# Substitutions in a nanobody against a DUF600 protein

The target is a DUF600 domain-containing protein. Its site combines a helical surface, neighbouring beta strands and a loop.

Target sequence: MTYEDLYRRIAQIVFSCGPKGARELIVKAELFADDEGGEYQFDYLDENGEPDWFEPDAQAIGDLTEALKDFQQYFVDNEMTEGKPVWNKCIVVINVPEESISIDVQYE

Starting nanobody: QLQLVESGGGLVQAGGSLRLSCTASGSTYDMGWFRQGPGKEREFVAYILGFNGRTYYADSVKGRFTISRDNAKNTLYLQMNSLKSEDTAVYYCAAGGVFNKFAFVWGKGTRVTVSS

Modelled complex:
């Protein structure tokens, strides 16, 4: 998978589970080792710019975890970790009307 | 339609420097540089987030290349120092996950040749 494919796959999963009327979706993720999944926080801004939270179903969270672990592996496979352990925390931000995404991977 | 136009490529001796530019026709989110060497797949070089300006580099260029952007000019830069022959490639500007189903927008590329 290319960098673009991974960006788009993550975007499509998060976009598909966002609340109706949301203008911005924000996902904070911490991925755990191997098959332990992750810890997530899902927030959004409504059509008036007011913040709230949402919770995707278990299938969407599972799909997102798989996509984010593939994104981690991309950094390892393409030597993008600066000799450090690969990131396990990220922030995903989607602008819903523009269908645009930013993925901030965070090293501790 | 967002368009990306690269410039600044050329022929340079090993150890030399070049600065690549990429001008976007409109606002963008995340942007980056990718490159394709002769007979190779396109590979990641550097990326900068629109959200907070954080940067990421391929290990092979870390410390030698610096990505930056000027949002007022909608322009992305790649400062390439201590160039090596293995840096020879066509360098592509990309705007990531924008418009129409989160597709990337790609420039046409600019050629960089590093001679020994």
């Amino acid at each position: 998978m290319t960098y673009e494919d991974l960006y788009r796959r993550i975007a499509q999963i998060v976009f598909s589970c966002g609340p109706k009327g949301a203008r911005e979706l924000i996902v904070k993720a911490e991925l755990f080792a191997d098959d332990e999944g992750g810890e997530y926080q899902f927030d959004y801004l409504d059509e008036n710019g007011e913040p709230d939270w949402f919770e995707p179903d278990a299938q969407a969270i599972g799909d997102l975890t798989e996509a984010l672990k593939d994104f981690q592996q991309y950094f390892v496979d393409n030597e993008m970790t600066e000799g450090k352990p690969v990131w396990n925390k990220c922030i995903v931000v989607i602008n819903v009307p523009e269908e645009s995404i930013s993925i901030d991977v965070q090293y501790e | 339609q967002l368009q990306l136009v690269e410039s600044g490529g050329g022929l340079v001796q090993a150890g030399g420097s070049l600065r690549l530019s990429c001008t976007a026709s409109g606002s963008t989110y995340d942007m980056g540089w990718f490159r394709q060497g002769p007979g190779k797949e396109r590979e990641f070089v550097a990326y900068i987030l629109g959200f907070n300006g954080r940067t990421y580099y391929a290990d092979s260029v870390k410390g030698r290349f610096t990505i930056s952007r000027d949002n007022a000019k909608n322009t992305l830069y790649l400062q390439m120092n201590s160039l090596k022959s293995e840096d020879t490639a066509v360098y592509y500007c990309a705007a990531g996950g924008v418009f129409n189903k989160f597709a990337f927008v790609w420039g046409k590329g600019t050629r960089v040749t590093v001679s020994s």

Numbering is sequential along each chain, with no antibody scheme. All structures and binding outcomes here come from computation rather than measurement. Each mutant is made from and compared with the baseline, the best binder so far.

## 1. F102I

The F102I form is predicted to grip the target far less tightly, so the baseline stays. Binder F102 lies between the target's helix (R8, A11, F15) and strands (including I94 and I101). The mutant has no reliable pose, suggesting that a smaller, branched side chain cannot replace the ring.

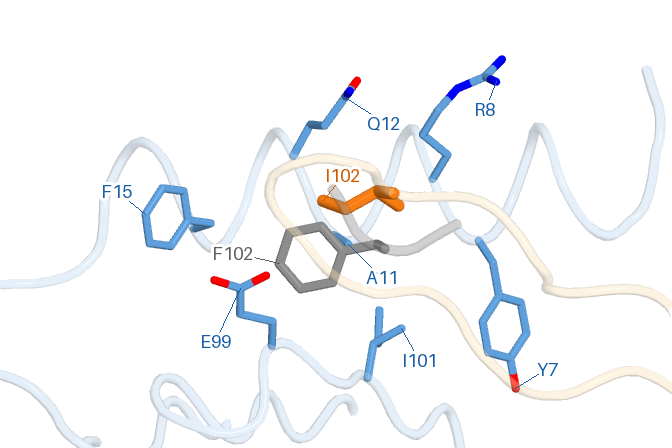
F102I, with the old side chain gray, the new one orange, and target residues including A11, F15 and I101 blue. The close-ups each come from a single predicted structure, whose polar contacts are dashed; the discussion ignores those that don't recur across predictions.

## 2. F51G

Applied to this binder, F51G is predicted to be highly beneficial, and it becomes the baseline. F51 rests on target V93, whereas glycine makes no lasting contact. The contacts do not explain the gain, though glycine may let the loop bend more comfortably.

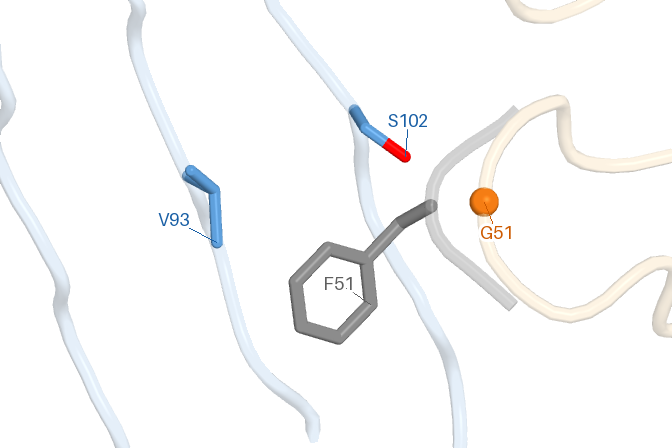
F51G beside target V93 and S102.

## 3. L49N+R54N+F99G

Should L49N+R54N+F99G be made, recognition is expected to improve, so all three carry forward. N49 keeps leucine's contact with target D104 and adds hydrogen bonds to target S102 and the I103 backbone. N54 replaces a salt bridge to D104 with a hydrogen bond, while binder position 99 still only grazes the target. Small amides plausibly suit this polar strand, but no substitution is isolated.

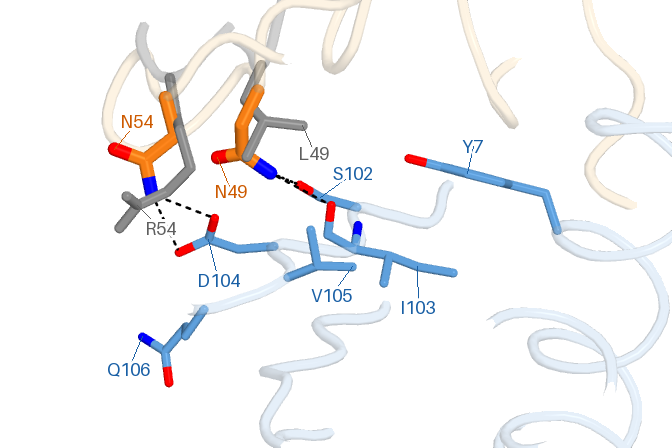
L49N and R54N along target S102, I103 and D104.

## 4. Y29F+G99F

The Y29F+G99F form holds the target less tightly in the model and is dropped. Without its hydroxyl, binder residue 29 keeps target S102 but leaves S100 and I101. The restored F99 only brushes the target, and binder F102 and A103 lose target R8. Either substitution could be responsible.

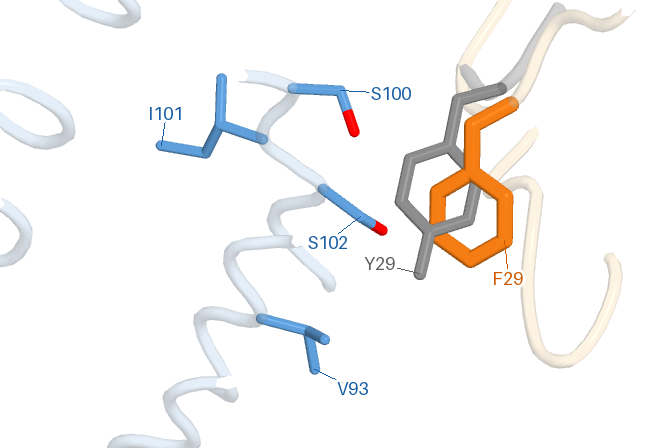
Y29F near target S100, I101 and S102.

## 5. N49F+V98Y

N49F+V98Y is predicted to be very detrimental, leaving the baseline unchanged. F49 reaches target Y7, F75, I103 and V105 but gives up asparagine's hydrogen bonds, while Y98 touches target S100 as valine does. Binder N54 and D59 also lose hydrogen bonds, so the added bulk may disturb the wider polar fit.

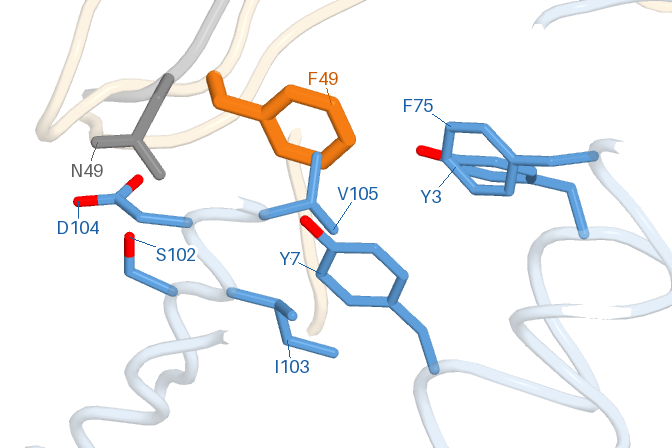
N49F among target Y7, F75, I103 and V105.

## 6. N52S+V98G+A103E

With N52S+V98G+A103E, predicted recognition continues about unaltered, and the baseline stays. S52 preserves the hydrogen bond to target D104, G98 nearly lets go of target S100, and E103 lies against target R8 as alanine does. The opposite charges form no salt bridge, and gains and losses may cancel.

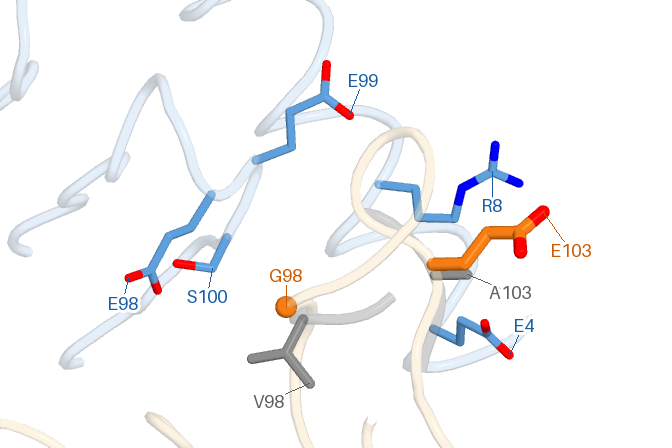
A103E and V98G with target R8 and S100.

## 7. Y47S+N52S

The Y47S+N52S form is computed to grip more tightly and becomes the baseline. S47 gives up most of tyrosine's contact with target Y3 and Y7, while S52 still bonds to target D104. Binder D30 now presses against Y7, and the backbones of binder G99 and K101 hydrogen-bond to target E99. Removing the ring may help the binder settle, although its effect is not isolated.

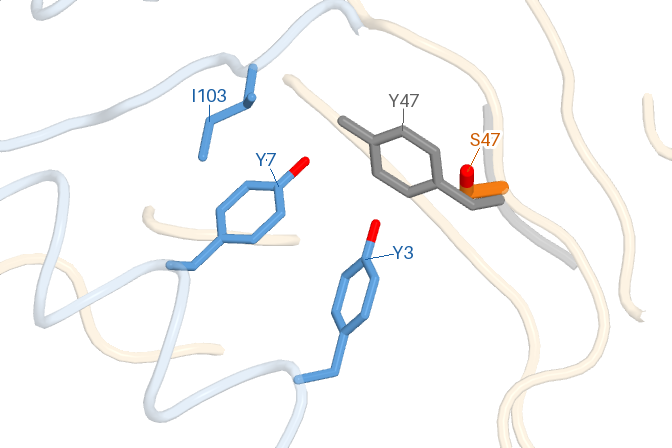
Y47S beside target Y3, Y7 and I103.

## 8. V98I

Applied here, V98I is predicted to be neutral and is not kept. Valine skims target E99 and S100, and isoleucine sits more fully on S100. An extra methyl group probably earns little against such a polar patch.

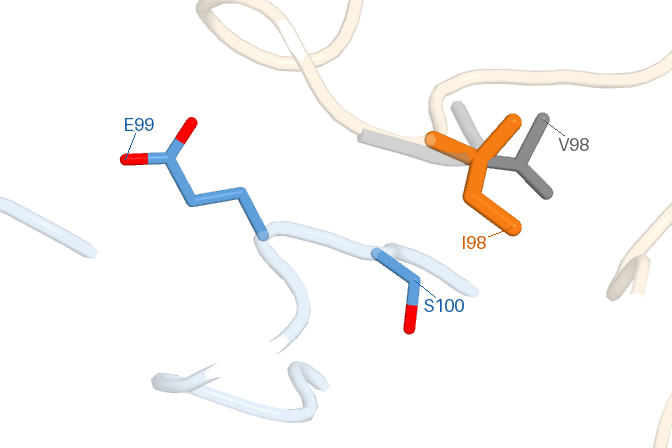
V98I next to target E99 and S100.

## 9. F104H

Should F104H be made, recognition is expected to deteriorate, so F104 stays. Histidine keeps contact with target E4 and Y7, including the backbone hydrogen bond to E4, but loses target Y3. Binder Y56 also shifts from target Y3, F75 and M80 to hydrogen-bond with D104 and V105. A larger, less polar ring seems to suit this helix better.

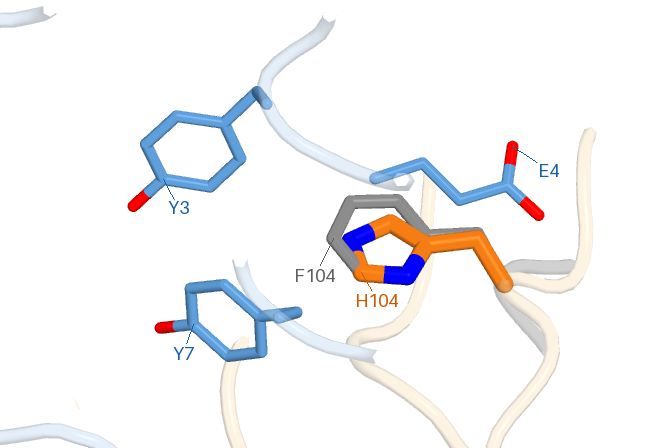
F104H against target Y3, E4 and Y7.

## 10. G99L+A103D+F104D

The G99L+A103D+F104D form has a far weaker predicted grip and is discarded. No dependable pose emerges, so its contacts are unknown. Likely costs include losing the F104 ring, placing negative charges near target E4, and straining binder G99's backbone bond to target E99.

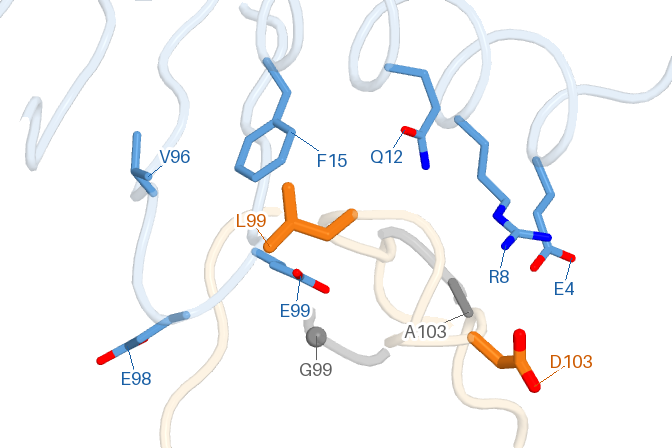
G99L and A103D laid onto the baseline pose, near target E4, R8 and E99.

## 11. G50S

G50S is modelled as neutral for binding, and glycine stays. Serine turns a glancing contact with target S102 into a hydrogen bond, but binder Y29 loses its hold on target I101 and S102. One effect may offset the other.

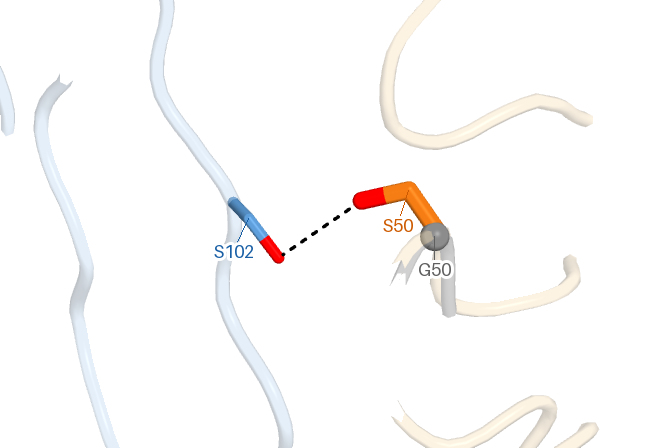
G50S beside target S102.

## 12. D30L+T55N

With D30L+T55N, computed recognition deteriorates, and neither is kept. Binder D30 hydrogen-bonds to target Y7, S102 and the I103 backbone, which leucine's side chain cannot do. The binder adopts a different pose, with L30 on target E55. Binder position 55 has little contact before or after, making D30L the likelier cause.

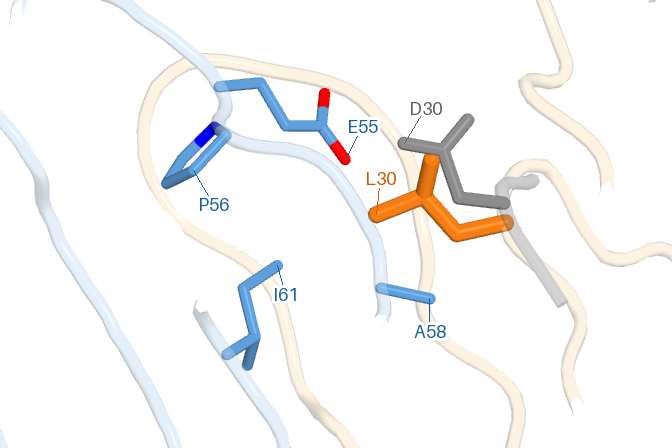
D30L near target E55 and P56, with the baseline laid onto the mutant's pose.

## 13. S47Y+G99F+K101N

The S47Y+G99F+K101N form is predicted to hold less tightly and is set aside. Y47 regains target Y3 and Y7, F99 moves its backbone hydrogen bond from target E99 to E98, and N101 keeps lysine's backbone bonds. Binder Y56 shifts as in mutant 9. The restored rings may hinder seating despite adding contact.

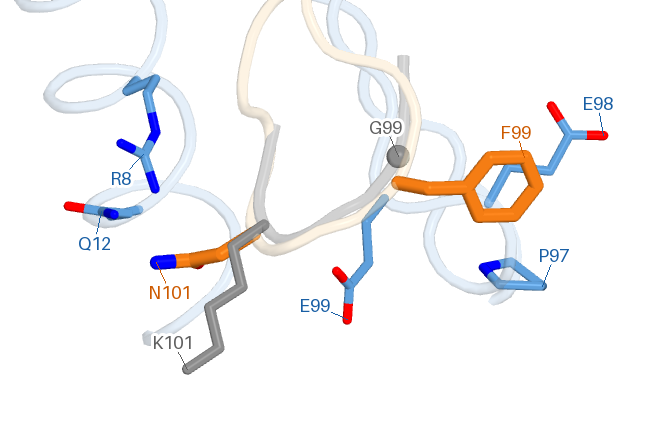
K101N and G99F with target R8, E98 and E99.

## 14. Y29E+F102K

Applied to this binder, Y29E+F102K is predicted to be strongly detrimental and is rejected. Of tyrosine's partners, E29 retains only target S100. K102 leaves the pocket around target A11, F15 and I101 and merely grazes E98. The cost of burying lysine's charge is a plausible reason, though both substitutions may contribute.

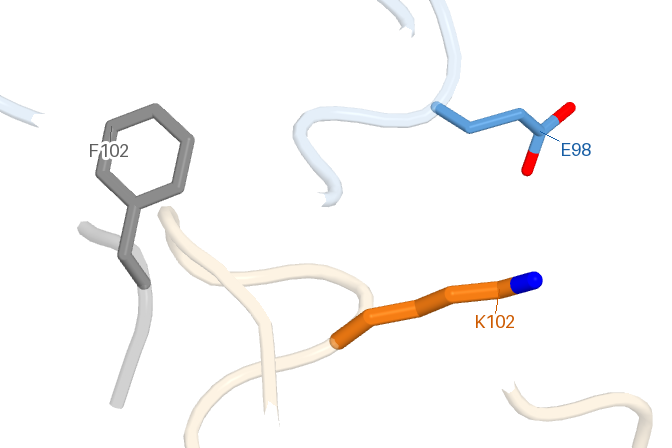
F102K near target E98, with the baseline laid onto the mutant's pose.

## 15. G99A+F104M

Should G99A+F104M be made, recognition is expected to decline, so the baseline stands. A99 loses glycine's backbone bond to target E99. M104 keeps target Y3 and E4 but loses Y7, and binder Y56 shifts again. Reduced loop flexibility or the missing ring could each matter.

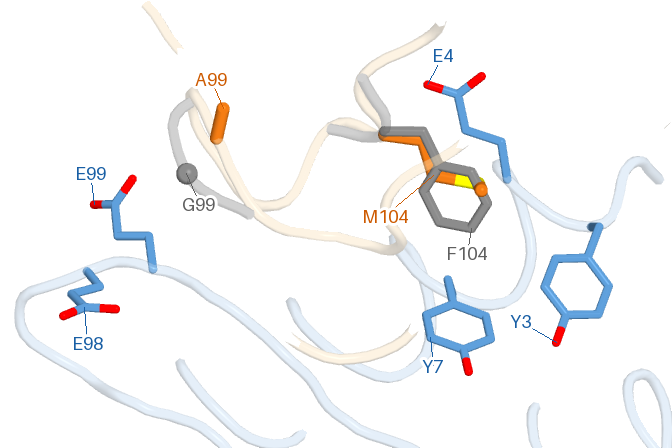
F104M and G99A with target Y3, E4, Y7 and E99.

## 16. G97N+G99F+F102M

The G97N+G99F+F102M form is predicted to grip far less tightly and is not kept. In the baseline, both glycines pair with the target backbone, at I101 and E99, while F102 fills its pocket. The mutant cannot be placed reliably, so disruption of either feature remains an inference.

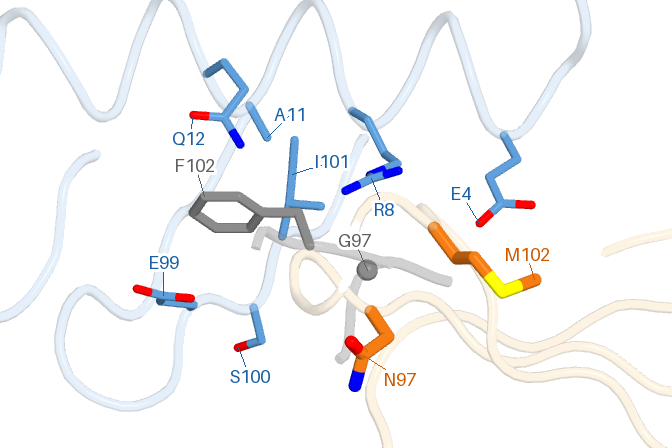
F102M and G97N laid onto the baseline pose, near target A11, S100 and I101.

## What this target wants from a binder

The best design is mutant 7, which carries Y47S+L49N+F51G+N52S+R54N+F99G and is predicted to bind far better than the start.

Final sequence: QLQLVESGGGLVQAGGSLRLSCTASGSTYDMGWFRQGPGKEREFVASINGGSGNTYYADSVKGRFTISRDNAKNTLYLQMNSLKSEDTAVYYCAAGGVGNKFAFVWGKGTRVTVSS

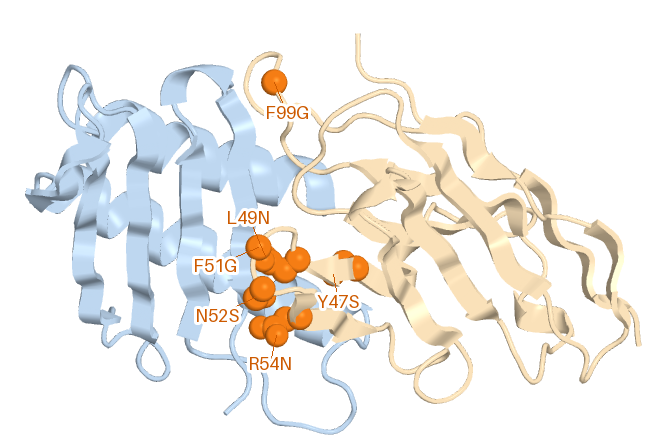
The final complex, with the target pale blue, the binder pale orange, and side chains that differ from the start as orange spheres.

The predictions favor two aromatic anchors on the binder: F102 in the pocket around target A11, F15, I94 and I101, and F104 against target Y3, E4 and Y7. Along target S102 to D104, they favor short hydrogen-bonding side chains, here binder D30, N49, S52 and N54, with Y29 lying alongside.

Elsewhere they favor small binder residues: most clearly G51, and, on evidence from combined substitutions, S47 and the backbone-pairing G97 and G99. Binder D59 and K62 engage the target's E79 to E82 loop, though neither is varied. Binder positions 50 and 98 tolerate modest changes without gain.

The predictions argue against replacing either anchor, putting hydrophobic side chains at binder positions 30 and 49, or restoring rings at 47, 51 and 99. On this target, more contact does not by itself mean better predicted binding.